# Reading a nanobody interface on a PadR family regulator

The surface this nanobody covers is made of a helix near the start of the target chain, its adjoining loops, and a helix near the far end. It mixes nonpolar side chains with charged and polar ones. The target is a PadR family transcriptional regulator from Comamonadaceae, possibly just one domain of it. Every structure and outcome here comes from computer prediction, and none has been measured in the laboratory.

Target sequence: MNAHQKLSPRHARVIQALLPGNWVIREALDRVAGSSNGPDVIYQLRGKFGYDAIESERIEAVDRDGKACQVGRYRLTQQGRERLAQISANANTHGEAAA

Starting nanobody: QVQLVESGGGLVQAGDSLRLSCAASGRTFSNYPMGWFRQALGKEREFVAVIIWGLDLTYYTDSVKGRFTISRDNAKNTVYLQMNSLKPEDTAVYYCARAGSANGLSALLDGRPAYWGQGTQVTVSS

Co-folded model of the target and the binder:
Amino acid sequence: MNAHQKLSPRHARVIQALLPGNWVIREALDRVAGSSNGPDVIYQLRGKFGYDAIESERIEAVDRDGKACQVGRYRLTQQGRERLAQISANANTHGEAAA
Amino acid sequence: QVQLVESGGGLVQAGDSLRLSCAASGRTFSNYPMGWFRQALGKEREFVAVIIWGLDLTYYTDSVKGRFTISRDNAKNTVYLQMNSLKPEDTAVYYCARAGSANGLSALLDGRPAYWGQGTQVTVSS
Repeated sequence: MNAHQKLSPRHARVIQALLPGNWVIREALDRVAGSSNGPDVIYQLRGKFGYDAIESERIEAVDRDGKACQVGRYRLTQQGRERLAQISANANTHGEAAA
Repeated sequence: QVQLVESGGGLVQAGDSLRLSCAASGRTFSNYPMGWFRQALGKEREFVAVIIWGLDLTYYTDSVKGRFTISRDNAKNTVYLQMNSLKPEDTAVYYCARAGSANGLSALLDGRPAYWGQGTQVTVSS
């Protein structure tokens, strides 16, 4: 029995935005997710694909009033891309023996 | 050992629709990401679309988003590319591609899939 893991539309949109492997800032992520809580979507995706699937960091920026602030940004790692392919290729491949 | 055979190409007019098929042989391929690339005359082969069917996830290059739909029929081991609202700039040889087992999605997205089809020509006249 092959478990087909369908992503929610919100999860799919976020993964699609991250698939190129470029950094995506929090504001763009929120817009793609369709909510003000993009980081919660990232948390849920990490639960599905592993913490190392999505890299995050905070970077220095300047807000619209010219004041220093920090913004979050996210990207899909090569490990994340591989896990997407492994789920598609084989059922439950997370628990594989070490090669 | 894996063979990919594209079909469905042809000459159409701008605005028309066309559906490409990619029949895969070999019993070992059914769960791997599959996609489409295209190569216009004098240009490099470029990514068009990928389907990751285990996640029911599709991804498209920007120039075809909203016009093209990739889909898969696992019972027939066949991947489709439905191309609507075709434009002359869509003219190209279209290639089916399949990911391999190691770094397969990354390699596929980078234009280095484990397997290529022979290609099918799509020509869109104005």

Residues are numbered sequentially along each chain, not by an antibody convention. At the outset, the binder's CDR1 loop lies against target Ala85 and Ala89. CDR2 stretches from target Lys6 and Leu7 across Gln16 and Leu19 to Leu84 and Ser88, while CDR3 lies by target Arg81. Each trial makes replacements in the binder and is compared with the running best.

Trial 1. I52L, in CDR2, ranks higher than the starting design and becomes the running best. Binder Ile52 only grazes target Leu84 and Ser88, whereas leucine settles against both. Leucine branches farther from the backbone, which probably puts its methyl groups within better reach of the helix. The gain comes despite the loss of the salt bridge from binder Asp56 to target Lys6.

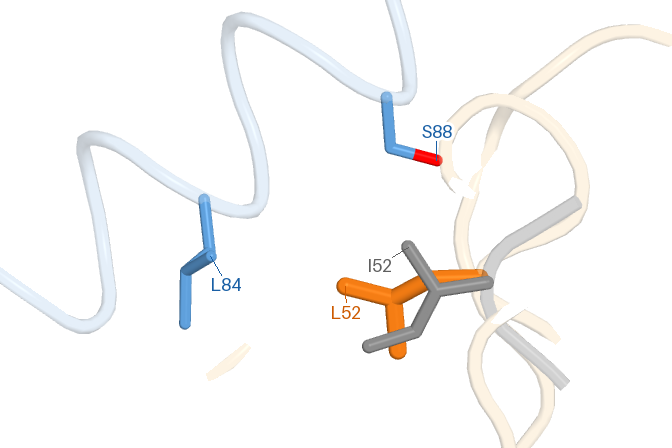
I52L beside target Leu84 and Ser88, with the old side chain gray, the new one orange and target residues blue. Dashes in these pictures mark polar contacts in a single prediction; the text counts only contacts that most of the models share.

Trial 2. The reverse swap in CDR3, L105I, ranks far lower. Isoleucine keeps leucine's contact with target Arg81 and adds Ala85, but binder Leu55 leaves target Leu84, and binder Ser106 loses a backbone hydrogen bond to target Glu82. Branching next to the backbone may disturb how the loop sits, although new contacts also form elsewhere.

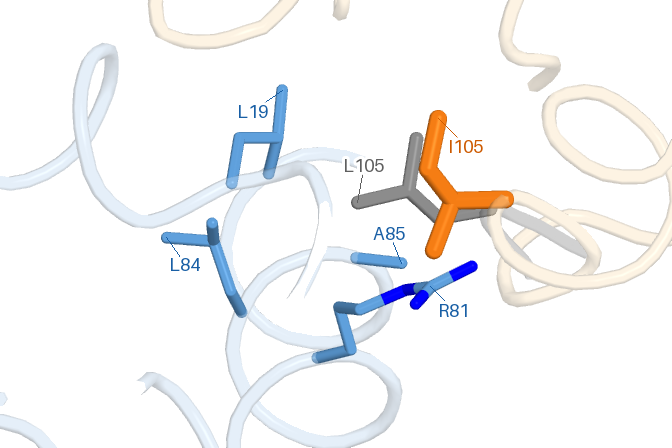
L105I with target Leu19, Arg81, Leu84 and Ala85.

Trial 3. S30G in CDR1, with S101R, N103T and D110E in CDR3, ranks higher, and all four are carried forward. Binder Glu110 forms a salt bridge with target Arg81, which the shorter aspartate hardly reached. Thr103 rests more fully against target Glu82 than asparagine did, and the Asp56 bridge to target Lys6 returns. Binder Gly30 and Arg101 make no lasting contact. The charge pairs are a plausible explanation, but no single replacement can take the credit.

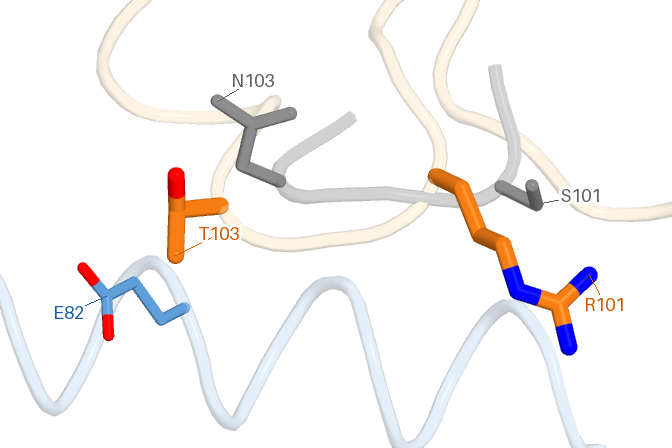
N103T and S101R, with target Glu82.

Trial 4. Rewriting CDR2 with G54L, L55S, D56T and L57Q gives a design that ranks far lower, with no reliably predicted binding position. In the running best, binder Gly54 hydrogen-bonds through its backbone to target Ser88, Asp56 pairs with target Lys6, and the two leucines both touch target Leu7. Removing a charge and two nonpolar side chains while enlarging the glycine probably undoes this fit.

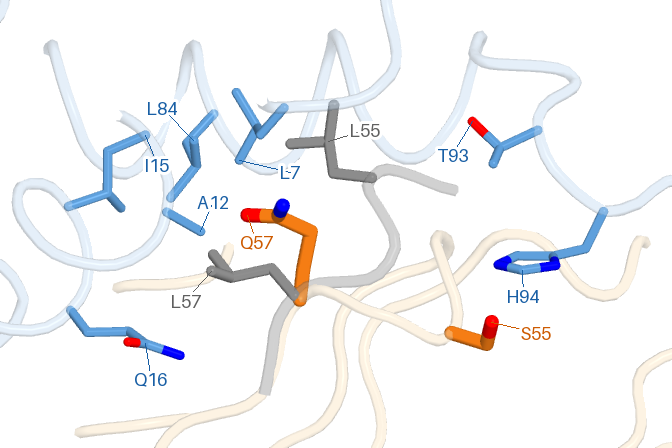
L55S and L57Q laid onto the earlier pose, near target Leu7, Ala12, Gln16 and Leu84.

Trial 5. L55I, L105F, L109F and E110R together also rank far lower, and the complex cannot be modelled with confidence. Binder Leu105, Leu109 and Glu110 all met target Arg81. Two bulky rings and a like charge could crowd and repel it, though the altered shape at binder position 55, by target Leu7, may contribute too.

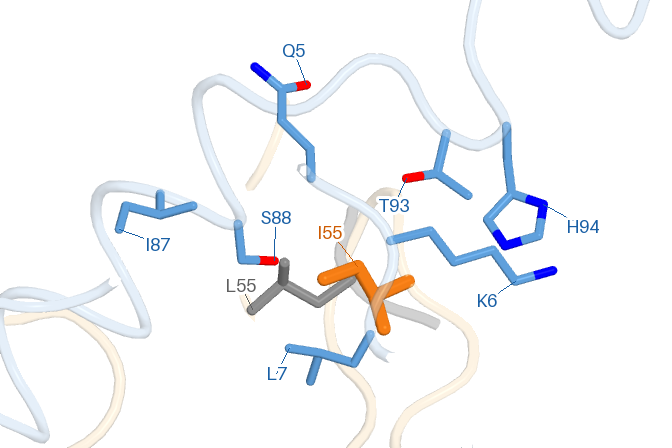
L55I laid onto the earlier pose, near target Lys6, Leu7 and Ser88.

Trial 6. S106T, in CDR3, ranks about level with the running best and is not kept. Serine lay against target Gln78, while threonine hydrogen-bonds to target Glu82, as does the backbone of binder Gly104. These gains may be offset by the loss of the Glu110 bridge to target Arg81 and of binder Leu55's contact with target Leu7.

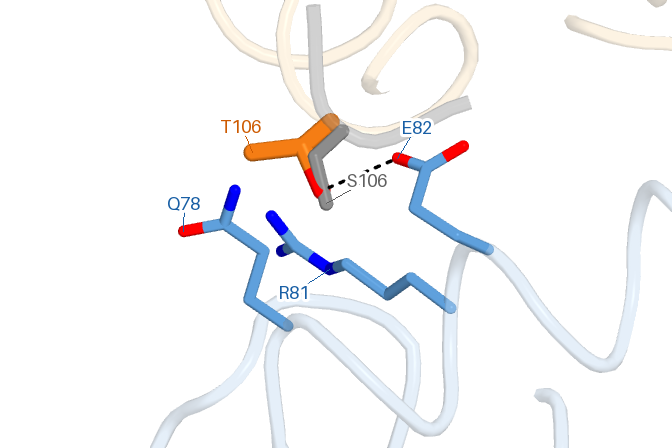
S106T with target Gln78, Arg81 and Glu82.

Trial 7. With P33R alone, in CDR1, the design ranks far lower and finds no dependable pose. The compact proline ring sat against target Ala85. A long, charged arginine probably lacks room there, and the loop also gives up proline's rigidity.

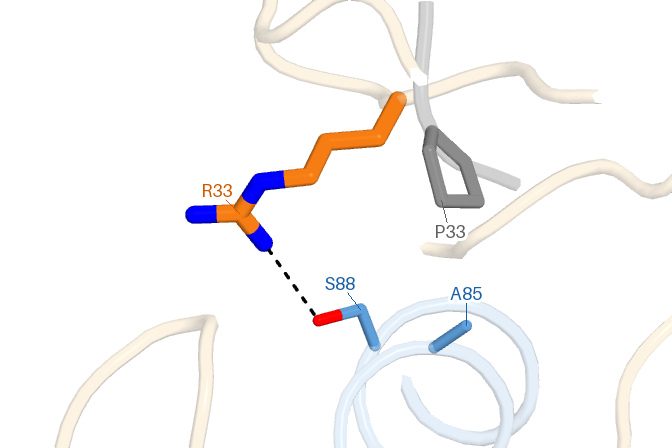
P33R with target Ala85 and Ser88.

Trial 8. The pair F29S, in CDR1, and T58Q, in CDR2, ranks higher and becomes the running best. Binder position 29 has no persistent target contact before or after, and position 58 keeps its backbone hydrogen bond to target Gln16. The new contact is between binder Tyr32 and target Ala89. CDR1 may have resettled, but the replaced side chains' own contacts do not explain the gain.

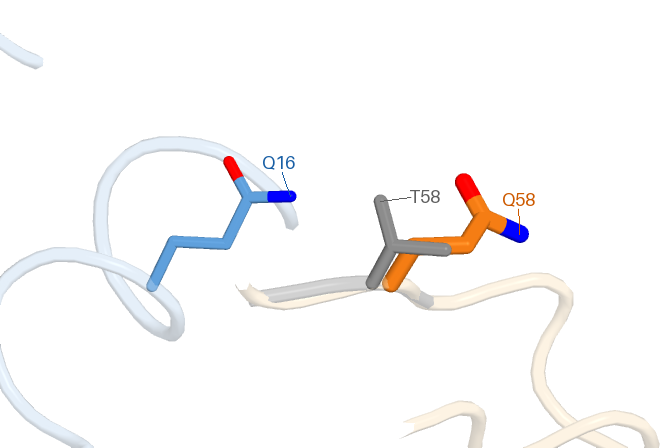
T58Q with target Gln16.

Trial 9. Y59I in CDR2 plus S106N in CDR3 ranks far lower. Binder Tyr59 spanned target Gln16, Leu19 and Pro20, but isoleucine reaches only Leu19. Asn106 hydrogen-bonds to target Gln78, Arg81 and Glu82, which serine only brushed. Meanwhile binder Leu52, Asp56 and Leu57 lose contacts with target Ser88, Lys6 and Leu7, respectively. The added polar bonds seem not to compensate for a disturbed CDR2.

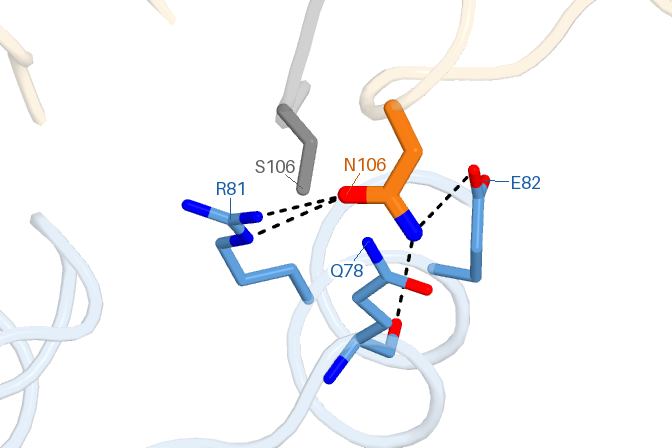
S106N with target Gln78, Arg81 and Glu82.

Trial 10. Combining L105F and L109A in CDR3 ranks far lower, leaving the binder's placement uncertain. Both leucines lay against target Arg81, whose hydrocarbon stem can support nonpolar contact. Enlarging one and shortening the other probably spoils that arrangement.

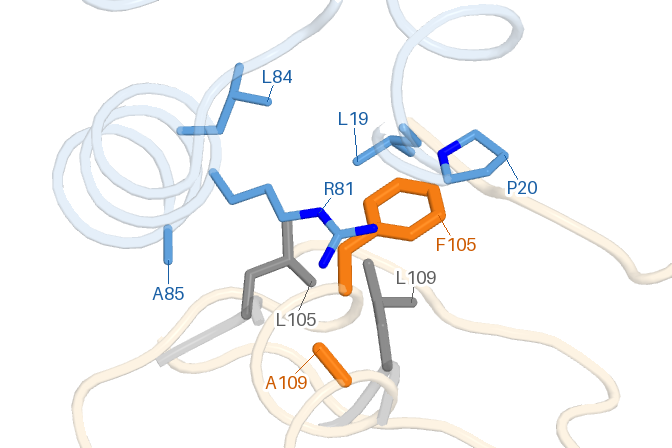
L105F and L109A laid onto the earlier pose, near target Leu19, Arg81 and Leu84.

Trial 11. Y32I in CDR1 and L109V in CDR3 yield a design that ranks far lower. Binder Ile32 touches target Glu96 in place of the tyrosine's partner, Ala89, and neighbouring Pro33 comes off target Ala85. The shorter Val109 scarcely reaches target Arg81. Either loop could account for the drop.

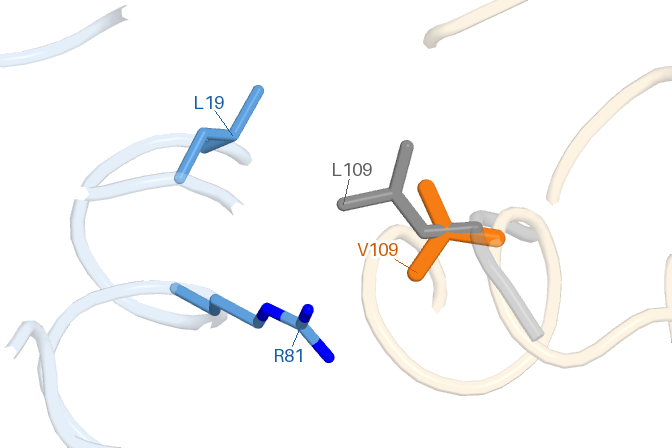
L109V with target Leu19 and Arg81.

Trial 12. The set M34T, D56G, Q58T and S106T ranks far lower. Binder Gly56 has no side chain to pair with target Lys6, and binder Leu109 slips off target Arg81. Thr58 retains the backbone bond to target Gln16, Thr106 hydrogen-bonds to target Arg81 and Glu82, and position 34 stays out of contact. Losing Asp56 is a suspect, but trial 1 improved without its bridge, and replacing the normally buried Met34 could unsettle CDR1.

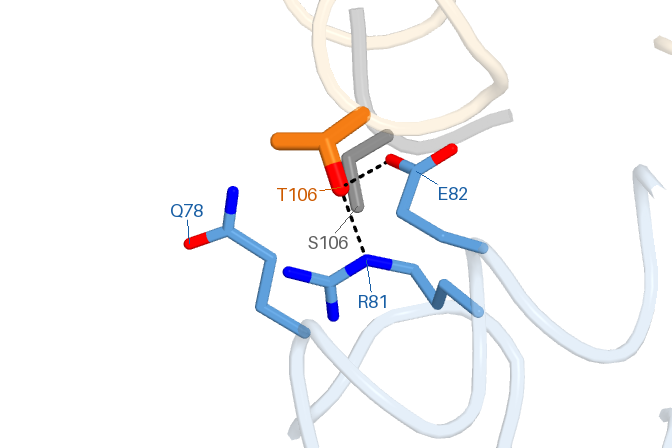
S106T beside target Gln78, Arg81 and Glu82.

Trial 13. G54V in CDR2, made with S106R in CDR3, ranks far lower, and no trustworthy complex emerges. Binder Gly54 brought its backbone close to target Ser88, where valine may not fit. Arginine also replaces a lightly contacting serine with a positive charge near target Arg81, so the causes cannot be separated.

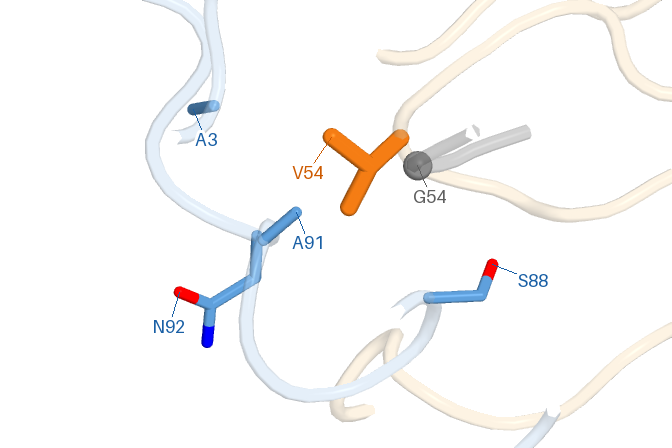
G54V laid onto the earlier pose, near target Ser88, Ala91 and Asn92.

Trial 14. After N31G, P33I, Q58S and L109T, the design ranks far lower and the binder shifts on the target. Gly31 loses asparagine's contacts with target Ala89 and Asn92, though Ile33 still meets target Ala85. Ser58 lacks the backbone bond to target Gln16, and Thr109 trades nonpolar contact with target Arg81 for a hydrogen bond. The new position appears to suit CDR2 less well, since binder Asp56 and Tyr59 lose their packing with target Lys6 and Gln16.

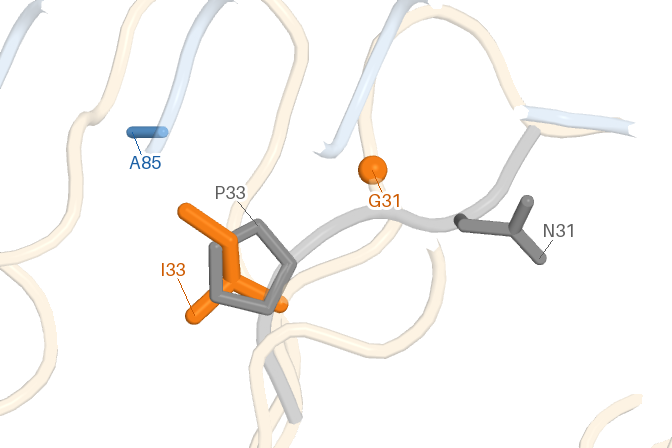
N31G and P33I near target Ala85, with the old binder laid onto the new pose.

Trial 15. N31S, Y32G, L52F and L105F collectively rank far lower. Binder Phe52 extends leucine's contacts to target Leu19 and Ala85, and Phe105 adds target Leu19 and a backbone bond to Glu82. In CDR1, however, Ser31 only skims target Ala89 and Gly32 lets go of it. Broader contact from the rings does not rescue the design, perhaps because CDR1 has loosened.

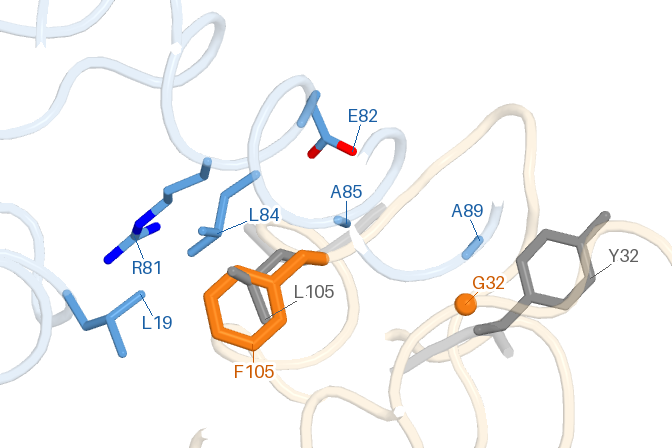
L105F and Y32G with target Leu19, Arg81, Glu82 and Ala89.

Trial 16. N31F with Y32L, both in CDR1, ranks lower. Binder Phe31 keeps target Asn92 but loses Ala89, and Leu32 only grazes that alanine. With the replacements confined to CDR1, this supports the inference that its fit around target Ala89 matters.

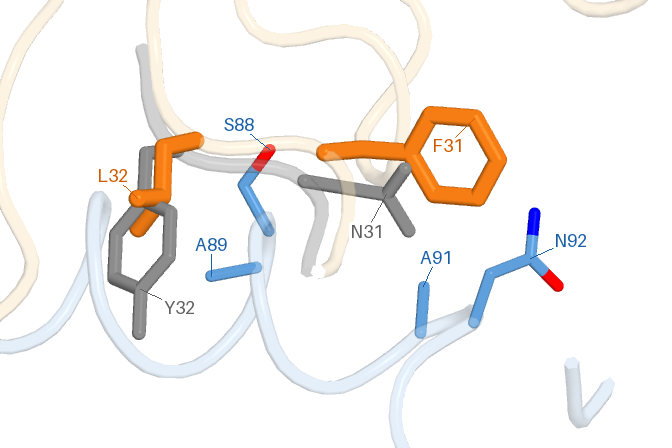
N31F and Y32L with target Ser88, Ala89, Ala91 and Asn92.

The overall best is the design from trial 8, carrying F29S, S30G, I52L, T58Q, S101R, N103T and D110E. It ranks far higher than the start, and its predicted interface is moderately confident.

Final nanobody: QVQLVESGGGLVQAGDSLRLSCAASGRTSGNYPMGWFRQALGKEREFVAVILWGLDLQYYTDSVKGRFTISRDNAKNTVYLQMNSLKPEDTAVYYCARAGRATGLSALLEGRPAYWGQGTQVTVSS

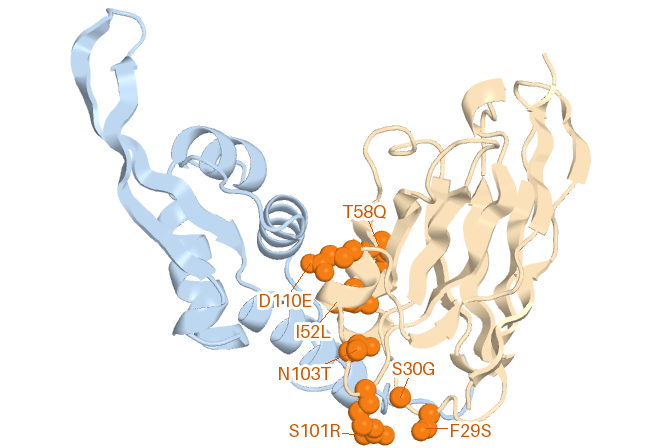
The final complex, with the target pale blue, the binder pale orange and side chains that differ from the start as orange spheres.

The predictions favor a CDR2 that fits both target helices. It has leucine at binder positions 52 and 55 against target Leu84 and Ser88, and at 57 against target Leu7, Ala12 and Gln16. Binder Gly54 and residue 58 supply backbone hydrogen bonds, and the broad ring of Tyr59 covers target Gln16, Leu19 and Pro20. Acidic binder residues answer the target's positive charges, Asp56 at Lys6 and Glu110 at Arg81, with binder Leu105 and Leu109 also flanking that arginine. In CDR1, the predictions favor keeping Asn31, Tyr32 and compact Pro33 over target Ala89 and Ala85.

The clearest things to avoid are isoleucine at binder position 105 and arginine at 33, each tested alone. Enlarging Gly54, resizing the CDR3 leucines and stripping the CDR1 contacts also look unfavorable, though that evidence comes from combined replacements. Extra hydrogen bonds from binder position 106 never come with a higher rank, so the predictions favor preserving the fit of all three loops over adding contacts at one spot.